The target is a co-chaperone DjlA N-terminal domain-containing protein from Rhodobacterales, possibly a single domain of it.

Target sequence: MLTSLFKKLTNSNETPLSTSDTSLALAVLMVRIARSDDDYDSVEIDQIDTVISQHFKLSATDAKQIRTQAEELEKVAPDTVRFTRTIKDGVPFEDRVGIVKALWSVVLADGARDENEDGFMRLVANLLGVNDRDSAFARQEAQAAQS

Starting minibinder sequence: NNSANLTPEERRKMEELKEMALEYMKELLREAGAEKAIGEYASMIEGLAENEELSNEQVLDLLKILFGLMVKRHGVSKEKAEESIEKLRRFVRQ

Co-folded model of the target and the binder:
């Protein structure tokens, strides 16, 4: 269940992430971002499940299971940098931009943004090796997709 | 865009910027009683400083955000965090 990604988080990661590991790692980041402002509720939970299901072409049941696993891993996981470094090392740049777009989709879901969520998202994107320009473009694409 | 290659002098400034930011972060979190958070913030500072695509100015901008999170989430003094950022800014721009 968590063993493959957990091993990669605890060891030096020289191998590409599988699609399954990438979906779980993205879910952990989405959960951590959603939890970062102490307002983790059903709106953000539903958006996380929707993003996982649509982005990775998974059933609603599978997406919910991945999100639930991500919630548990987020509680006990190492710091944010280990997640972002594992993704940066294991995921090609083009796919990392897609991950940043997916993260923006969660941040934008409730329609009201505060500067702290935007700030934390900017930190995460840079830790993933996605510069401000590409992240801003990804944000615009995520925002357009929600309208 | 000059993010690709820091000069040797800029790399030395980045290392000093990183060490100053780590020192200020630790002081602020300890004063706020949030020592358990030091590891997380240290890792973020190091990760930002290791990103070779970021200039010293860009890292400073991100450190402002990071110190703002320390104020909001861990009760760090806003005044002291701003004071620390001002010291970092003066160092970057000298």

All structures and binding outcomes described here are computed predictions, and none has been measured.

## Variant 1: p.Leu62Phe

Leu62, in the binder's helix 3, rests against target Arg122, Leu123 and Asn126. With phenylalanine here, the binder is predicted to bind far more weakly than its parent, the starting design. The model cannot place the variant reliably, so its contacts are unknown. A rigid aromatic ring probably fits poorly where the smaller leucine meets the target helix.

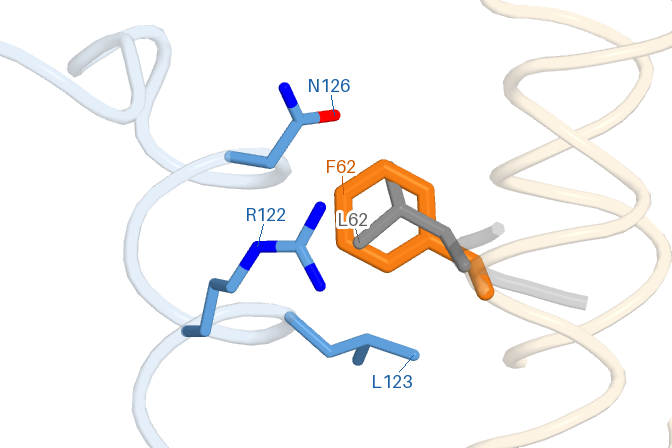
The change p.Leu62Phe beside target Arg122, Leu123 and Asn126, with the old side chain in gray, the new one in orange and target residues in blue. Throughout, dashed lines are the polar contacts of just the one model drawn; the description keeps to bonds found in a majority of the models.

## Variant 2: p.Ile65Trp

One turn along helix 3, binder Ile65 lies against target Gly119 and Leu123. The tryptophan variant is predicted to bind much more weakly, and no dependable binding pose emerges. Because glycine has no side chain, position 65 faces the target backbone directly, and the bulky indole may hold the helices apart.

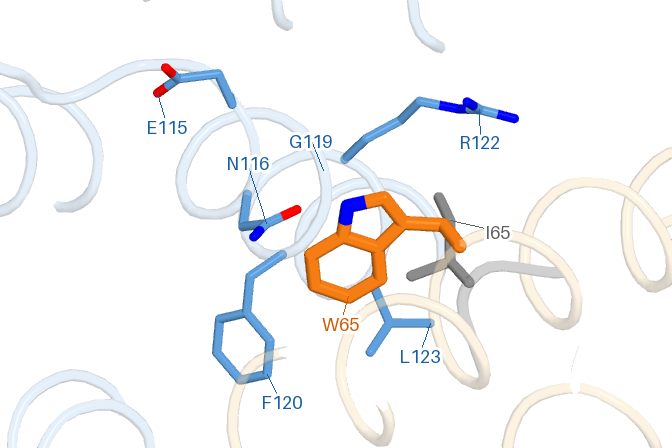
The change p.Ile65Trp with target Glu115, Asn116, Gly119, Phe120, Arg122 and Leu123.

## Variant 3: p.Glu50Met

Glu50, in binder helix 2, forms a salt bridge with target Arg85. Replacing it with methionine gives a design predicted to bind more weakly. Met50 only grazes Arg85, while binder Leu48 picks up a contact with target Leu123. Methionine offers similar reach without the charge, so the lost salt bridge is the likely cost.

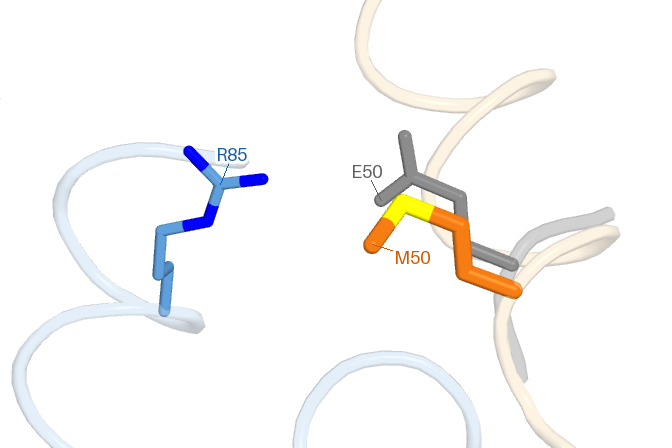
The change p.Glu50Met with target Arg85.

## Variant 4: p.Leu48Phe

Binder Leu48, also in helix 2, makes a hydrophobic contact with target Leu127. The phenylalanine variant is predicted to bind more weakly than the parent. Its position on the target is uncertain, but since the side chain remains hydrophobic, the ring's size or shape is the more plausible problem.

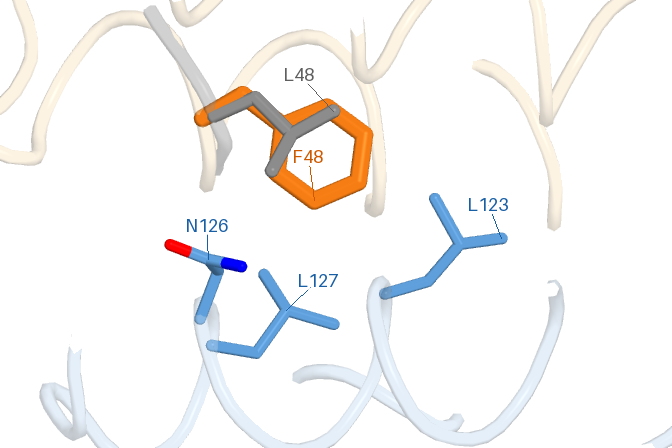
The change p.Leu48Phe with target Leu123, Asn126 and Leu127.

## Variant 5: p.Gly47Asn

Gly47 in binder helix 2 makes only glancing contact with target Leu127. With asparagine in its place, the design is predicted to bind more weakly. Asn47 brushes target Val81 instead and finds no hydrogen-bond partner on the target. These faint contacts explain little, though a polar amide may be unwelcome near two hydrophobic residues.

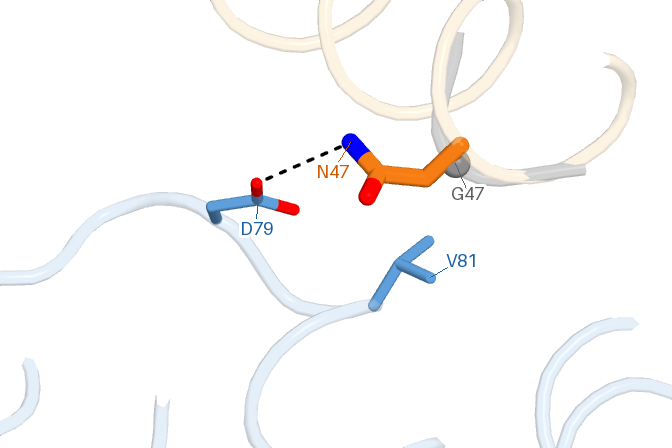
The change p.Gly47Asn with target Asp79 and Val81, the old binder superimposed on the new pose.

## Variant 6: p.Leu48Ala

This change shortens binder Leu48, the partner of target Leu127, to alanine. The result is predicted to bind far more weakly, and the model settles on no trustworthy arrangement of the two proteins. A lone methyl group probably cannot cover the hydrophobic surface that leucine buries.

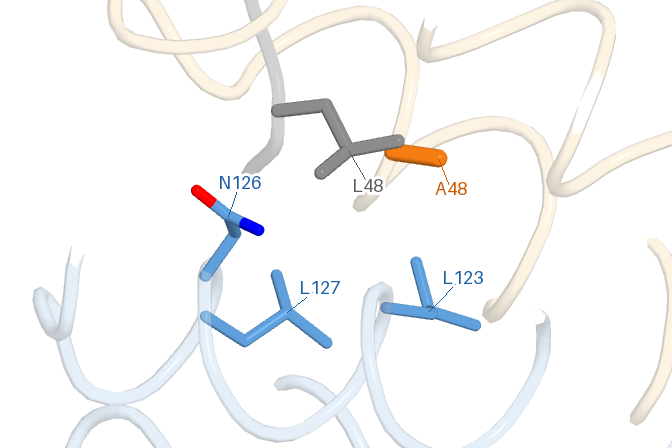
The change p.Leu48Ala with target Leu123, Asn126 and Leu127.

## Variant 7: p.Glu40Leu

Glu40, in binder helix 2, lies against target Asp79 and hydrogen-bonds to both the backbone and the side chain of target Thr80. Leucine here yields a binder predicted to bind much more weakly, with no reliable pose. Its side chain cannot form hydrogen bonds, which suggests that this part of the target needs a polar partner.

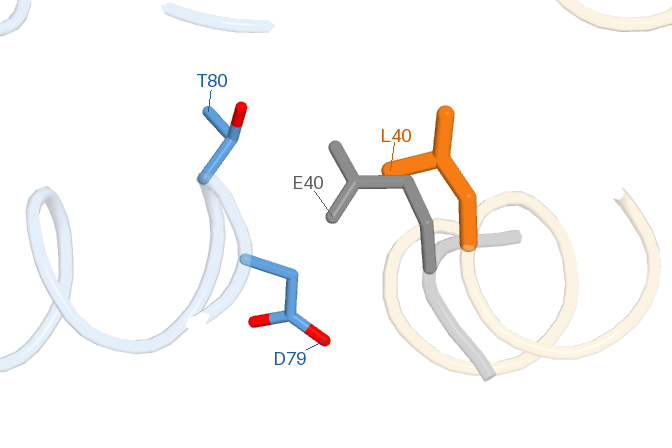
The change p.Glu40Leu with target Asp79 and Thr80.

## Variant 8: p.Leu48Met

Methionine, flexible and close to leucine in volume, replaces binder Leu48 opposite target Leu127. This variant is predicted to bind more weakly, and again the docking is uncertain. Larger, smaller and unbranched side chains all fall short of the parent, so the site appears to favor leucine's particular shape as well as its hydrophobicity.

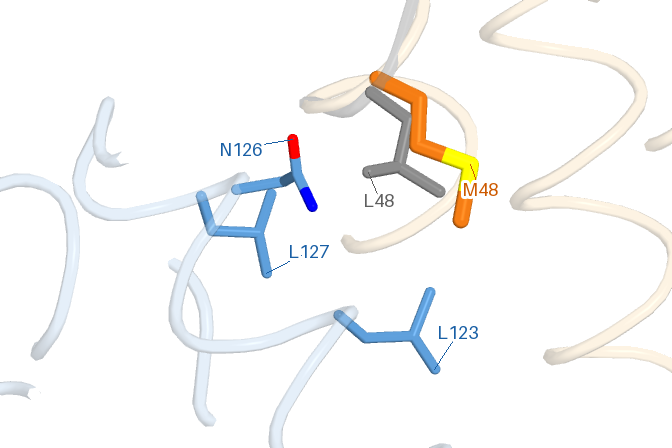
The change p.Leu48Met with target Leu123, Asn126 and Leu127.

## Variant 9: p.Leu69Phe

Leu69 in binder helix 3 sits against the ring of target Phe120. Exchanging it for phenylalanine produces a design predicted to bind more weakly. Phe69 touches target Asn116 and Gly119 as well as Phe120, and binder Leu48 gains contact with target Leu123. The added contacts do not account for the outcome, although the larger ring may disturb the fit between the helices.

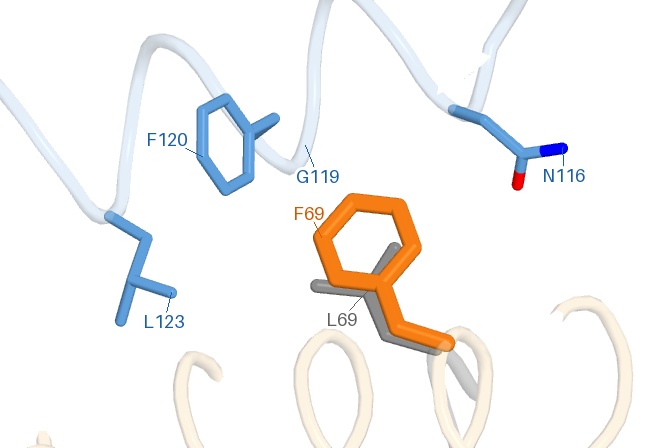
The change p.Leu69Phe with target Asn116, Gly119, Phe120 and Leu123.

## Variant 10: p.Glu50Lys

This change reverses the charge of binder Glu50, the salt-bridge partner of target Arg85. The lysine variant is predicted to bind more weakly. Lys50 has no lasting contact with the target, as might be expected of a positive group near an arginine. Together with the methionine result, this points to the negative charge as the useful feature of Glu50.

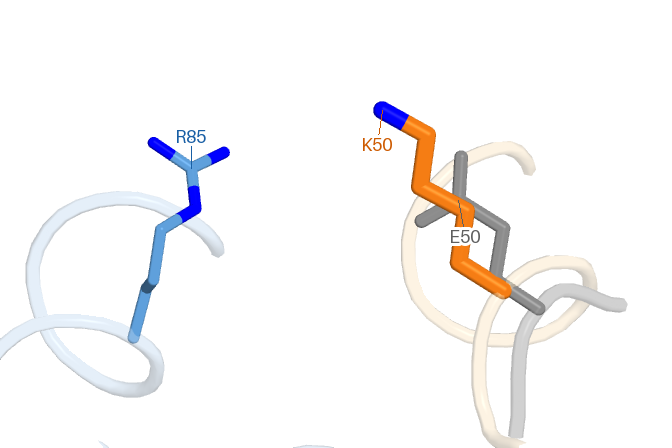
The change p.Glu50Lys with target Arg85.

## Variant 11: p.Ile65Asn

Asparagine replaces binder Ile65, which contacts target Gly119 and Leu123. The variant is predicted to bind more tightly, and it becomes the parent. Asn65 keeps the contact with Leu123, and a turn away binder Asp61 gains a salt bridge with target Arg122. A compact polar side chain may suit the exposed target backbone better than isoleucine or tryptophan, letting the helix settle where that charge pair can form.

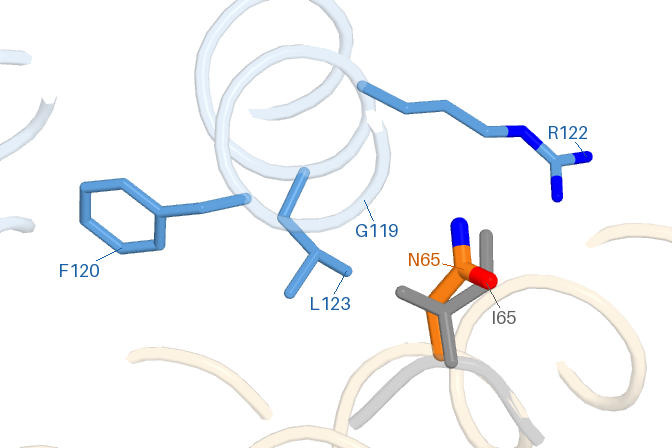
The change p.Ile65Asn with target Gly119, Phe120, Arg122 and Leu123.

## Variant 12: p.Glu53Asp

Glu53, in the loop between binder helices 2 and 3, just reaches target Gly129. With aspartate, the design is predicted to bind about as tightly as the parent, and the change is not kept. Asp53 makes no persistent target contact. Binder Arg73 gains a hydrogen bond to target Ser36, while binder Glu40 and Asn65 lose their contacts with target Asp79 and Leu123, respectively. Position 53 seems peripheral enough to tolerate the shorter acid.

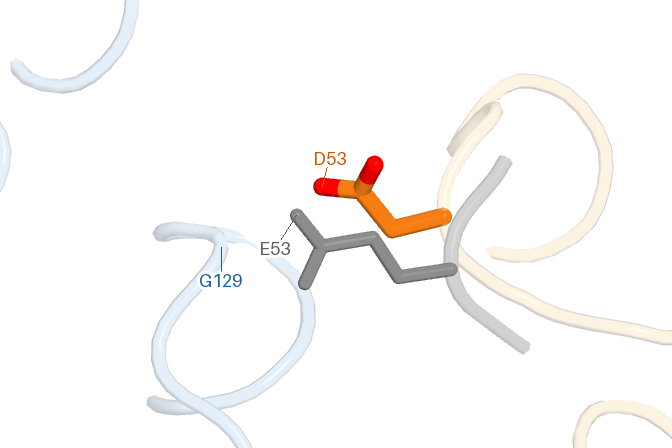
The change p.Glu53Asp with target Gly129.

## Variant 13: p.Met14Arg

Met14 lies in binder helix 1 and has no regular contact with the target. Arginine here gives a design predicted to bind more tightly, so the new parent carries p.Met14Arg + p.Ile65Asn. Arg14 also stays clear of the target, yet the interface shifts. Binder Asn65 gains a hydrogen bond to the backbone of target Gly119, and binder Lys72 forms a salt bridge with target Glu115. Binder Glu40 moves from target Asp79 to Val81, which binder Ser43 no longer touches.

No direct contact explains the gain. Arginine may act indirectly, through the binder's fold or overall charge.

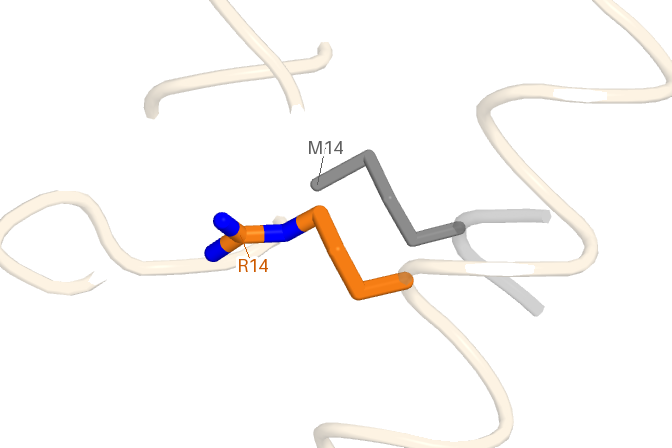
The change p.Met14Arg, with no target residue near enough to be drawn.

## Variant 14: p.Leu69Val

In the current parent, binder Leu69 rests on target Asn116 and Phe120. Shortened to valine, it gives a variant predicted to bind more weakly. Val69 only skims target Phe120 and Leu123. Binder Met44 loses contact with target Leu127, and binder Asn51 loses its hydrogen bond to the backbone of target Asn126. Binder Glu40 trades target Val81 for a hydrogen bond to Thr80, and binder Ser43 returns to Val81.

Valine is probably too short to fill the site. Since phenylalanine also fares poorly, leucine looks well matched to the space.

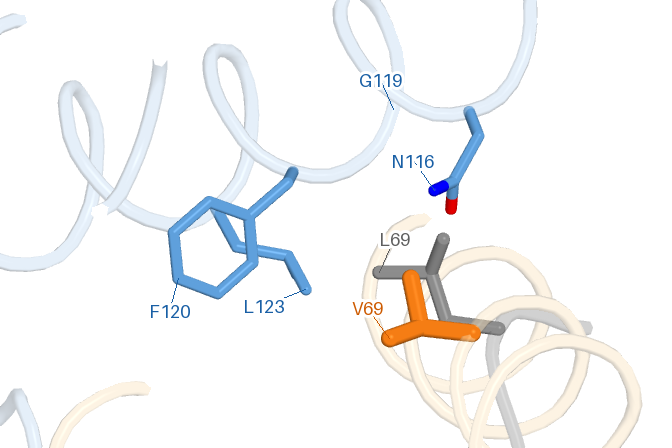
The change p.Leu69Val with target Asn116, Gly119, Phe120 and Leu123.

## Variant 15: p.Asn65Asp

Binder Asn65 lies against target Gly119 and hydrogen-bonds to its backbone. The aspartate variant, nearly identical in shape, is predicted to bind more weakly. Asp65 forms a salt bridge with target Arg122 but gives up both interactions with Gly119. Binder Glu40 and Ser43 shift as they do with p.Leu69Val, binder Met44 leaves target Leu127, and binder Arg73 is no longer near the like charge of target Arg32.

Aspartate's side chain cannot donate a hydrogen bond to a backbone carbonyl as asparagine's can. The new salt bridge may also add little, because binder Asp61 already pairs with Arg122.

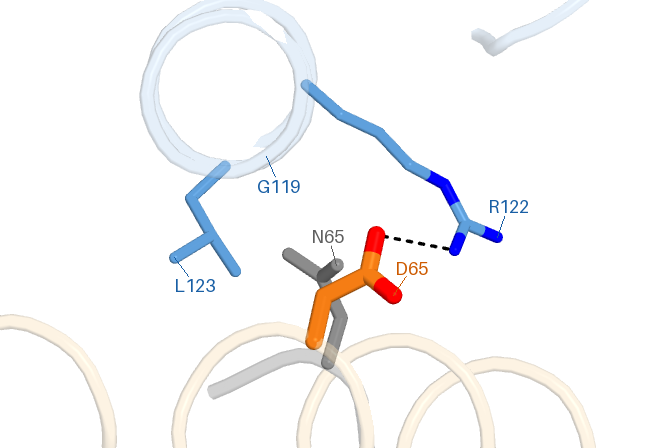
The change p.Asn65Asp with target Gly119, Arg122 and Leu123.

## Variant 16: p.Val71Ala

Val71 in binder helix 3 does not consistently touch the target. With alanine, the binder is predicted to bind about as well as before, and the parent is retained. Ala71 likewise stays out of the interface, which probably explains why trimming this side chain matters so little.

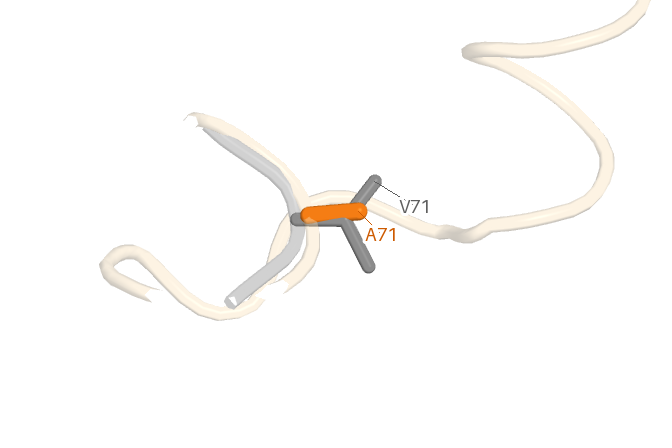
The change p.Val71Ala, with no target residue within drawing range.

## The resulting design

The best design overall is p.Met14Arg + p.Ile65Asn. It is predicted to bind far more tightly than the starting design, and its interface is modelled with confidence.

Final sequence: NNSANLTPEERRKREELKEMALEYMKELLREAGAEKAIGEYASMIEGLAENEELSNEQVLDLLKNLFGLMVKRHGVSKEKAEESIEKLRRFVRQ

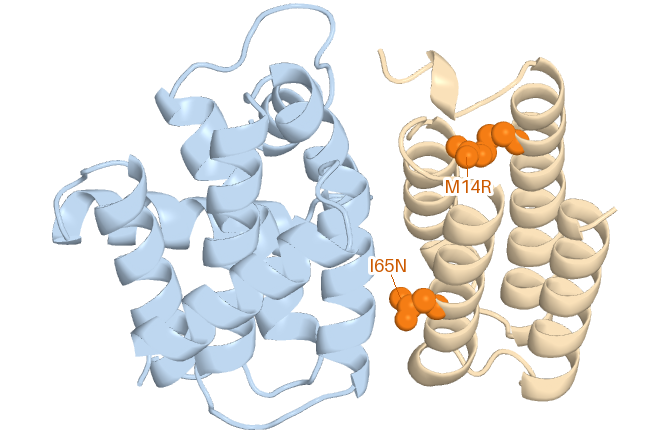
The whole final complex, with the target in pale blue, the binder in pale orange and the side chains changed by p.Met14Arg + p.Ile65Asn as orange spheres.

## What the predictions favor

Binder helices 2 and 3 carry the interface, around a hydrophobic strip formed by target Phe120, Leu123 and Leu127. The predictions favor leucine at binder positions 48, 62 and 69, with binder Met44 and Leu66 adding contacts that no variant tests. Opposite target Gly119, they favor a small neutral amide at binder position 65 that can hydrogen-bond to the backbone.

Around this core, they favor an acid at binder position 50 for target Arg85, and glutamate over leucine at position 40. In the final model, binder Glu40 pairs with target Arg32, although it also lies near the like charge of target Asp79. Binder Asp61 and Lys72 add salt bridges to target Arg122 and Glu115. Away from the interface, arginine is preferred to methionine at binder position 14, for reasons that remain unclear.

The changes to avoid are aromatic rings at binder positions 48, 62, 65 and 69, shorter side chains at 48 and 69, methionine at 48, asparagine at 47, aspartate in place of Asn65, and loss of the acids at 40 and 50.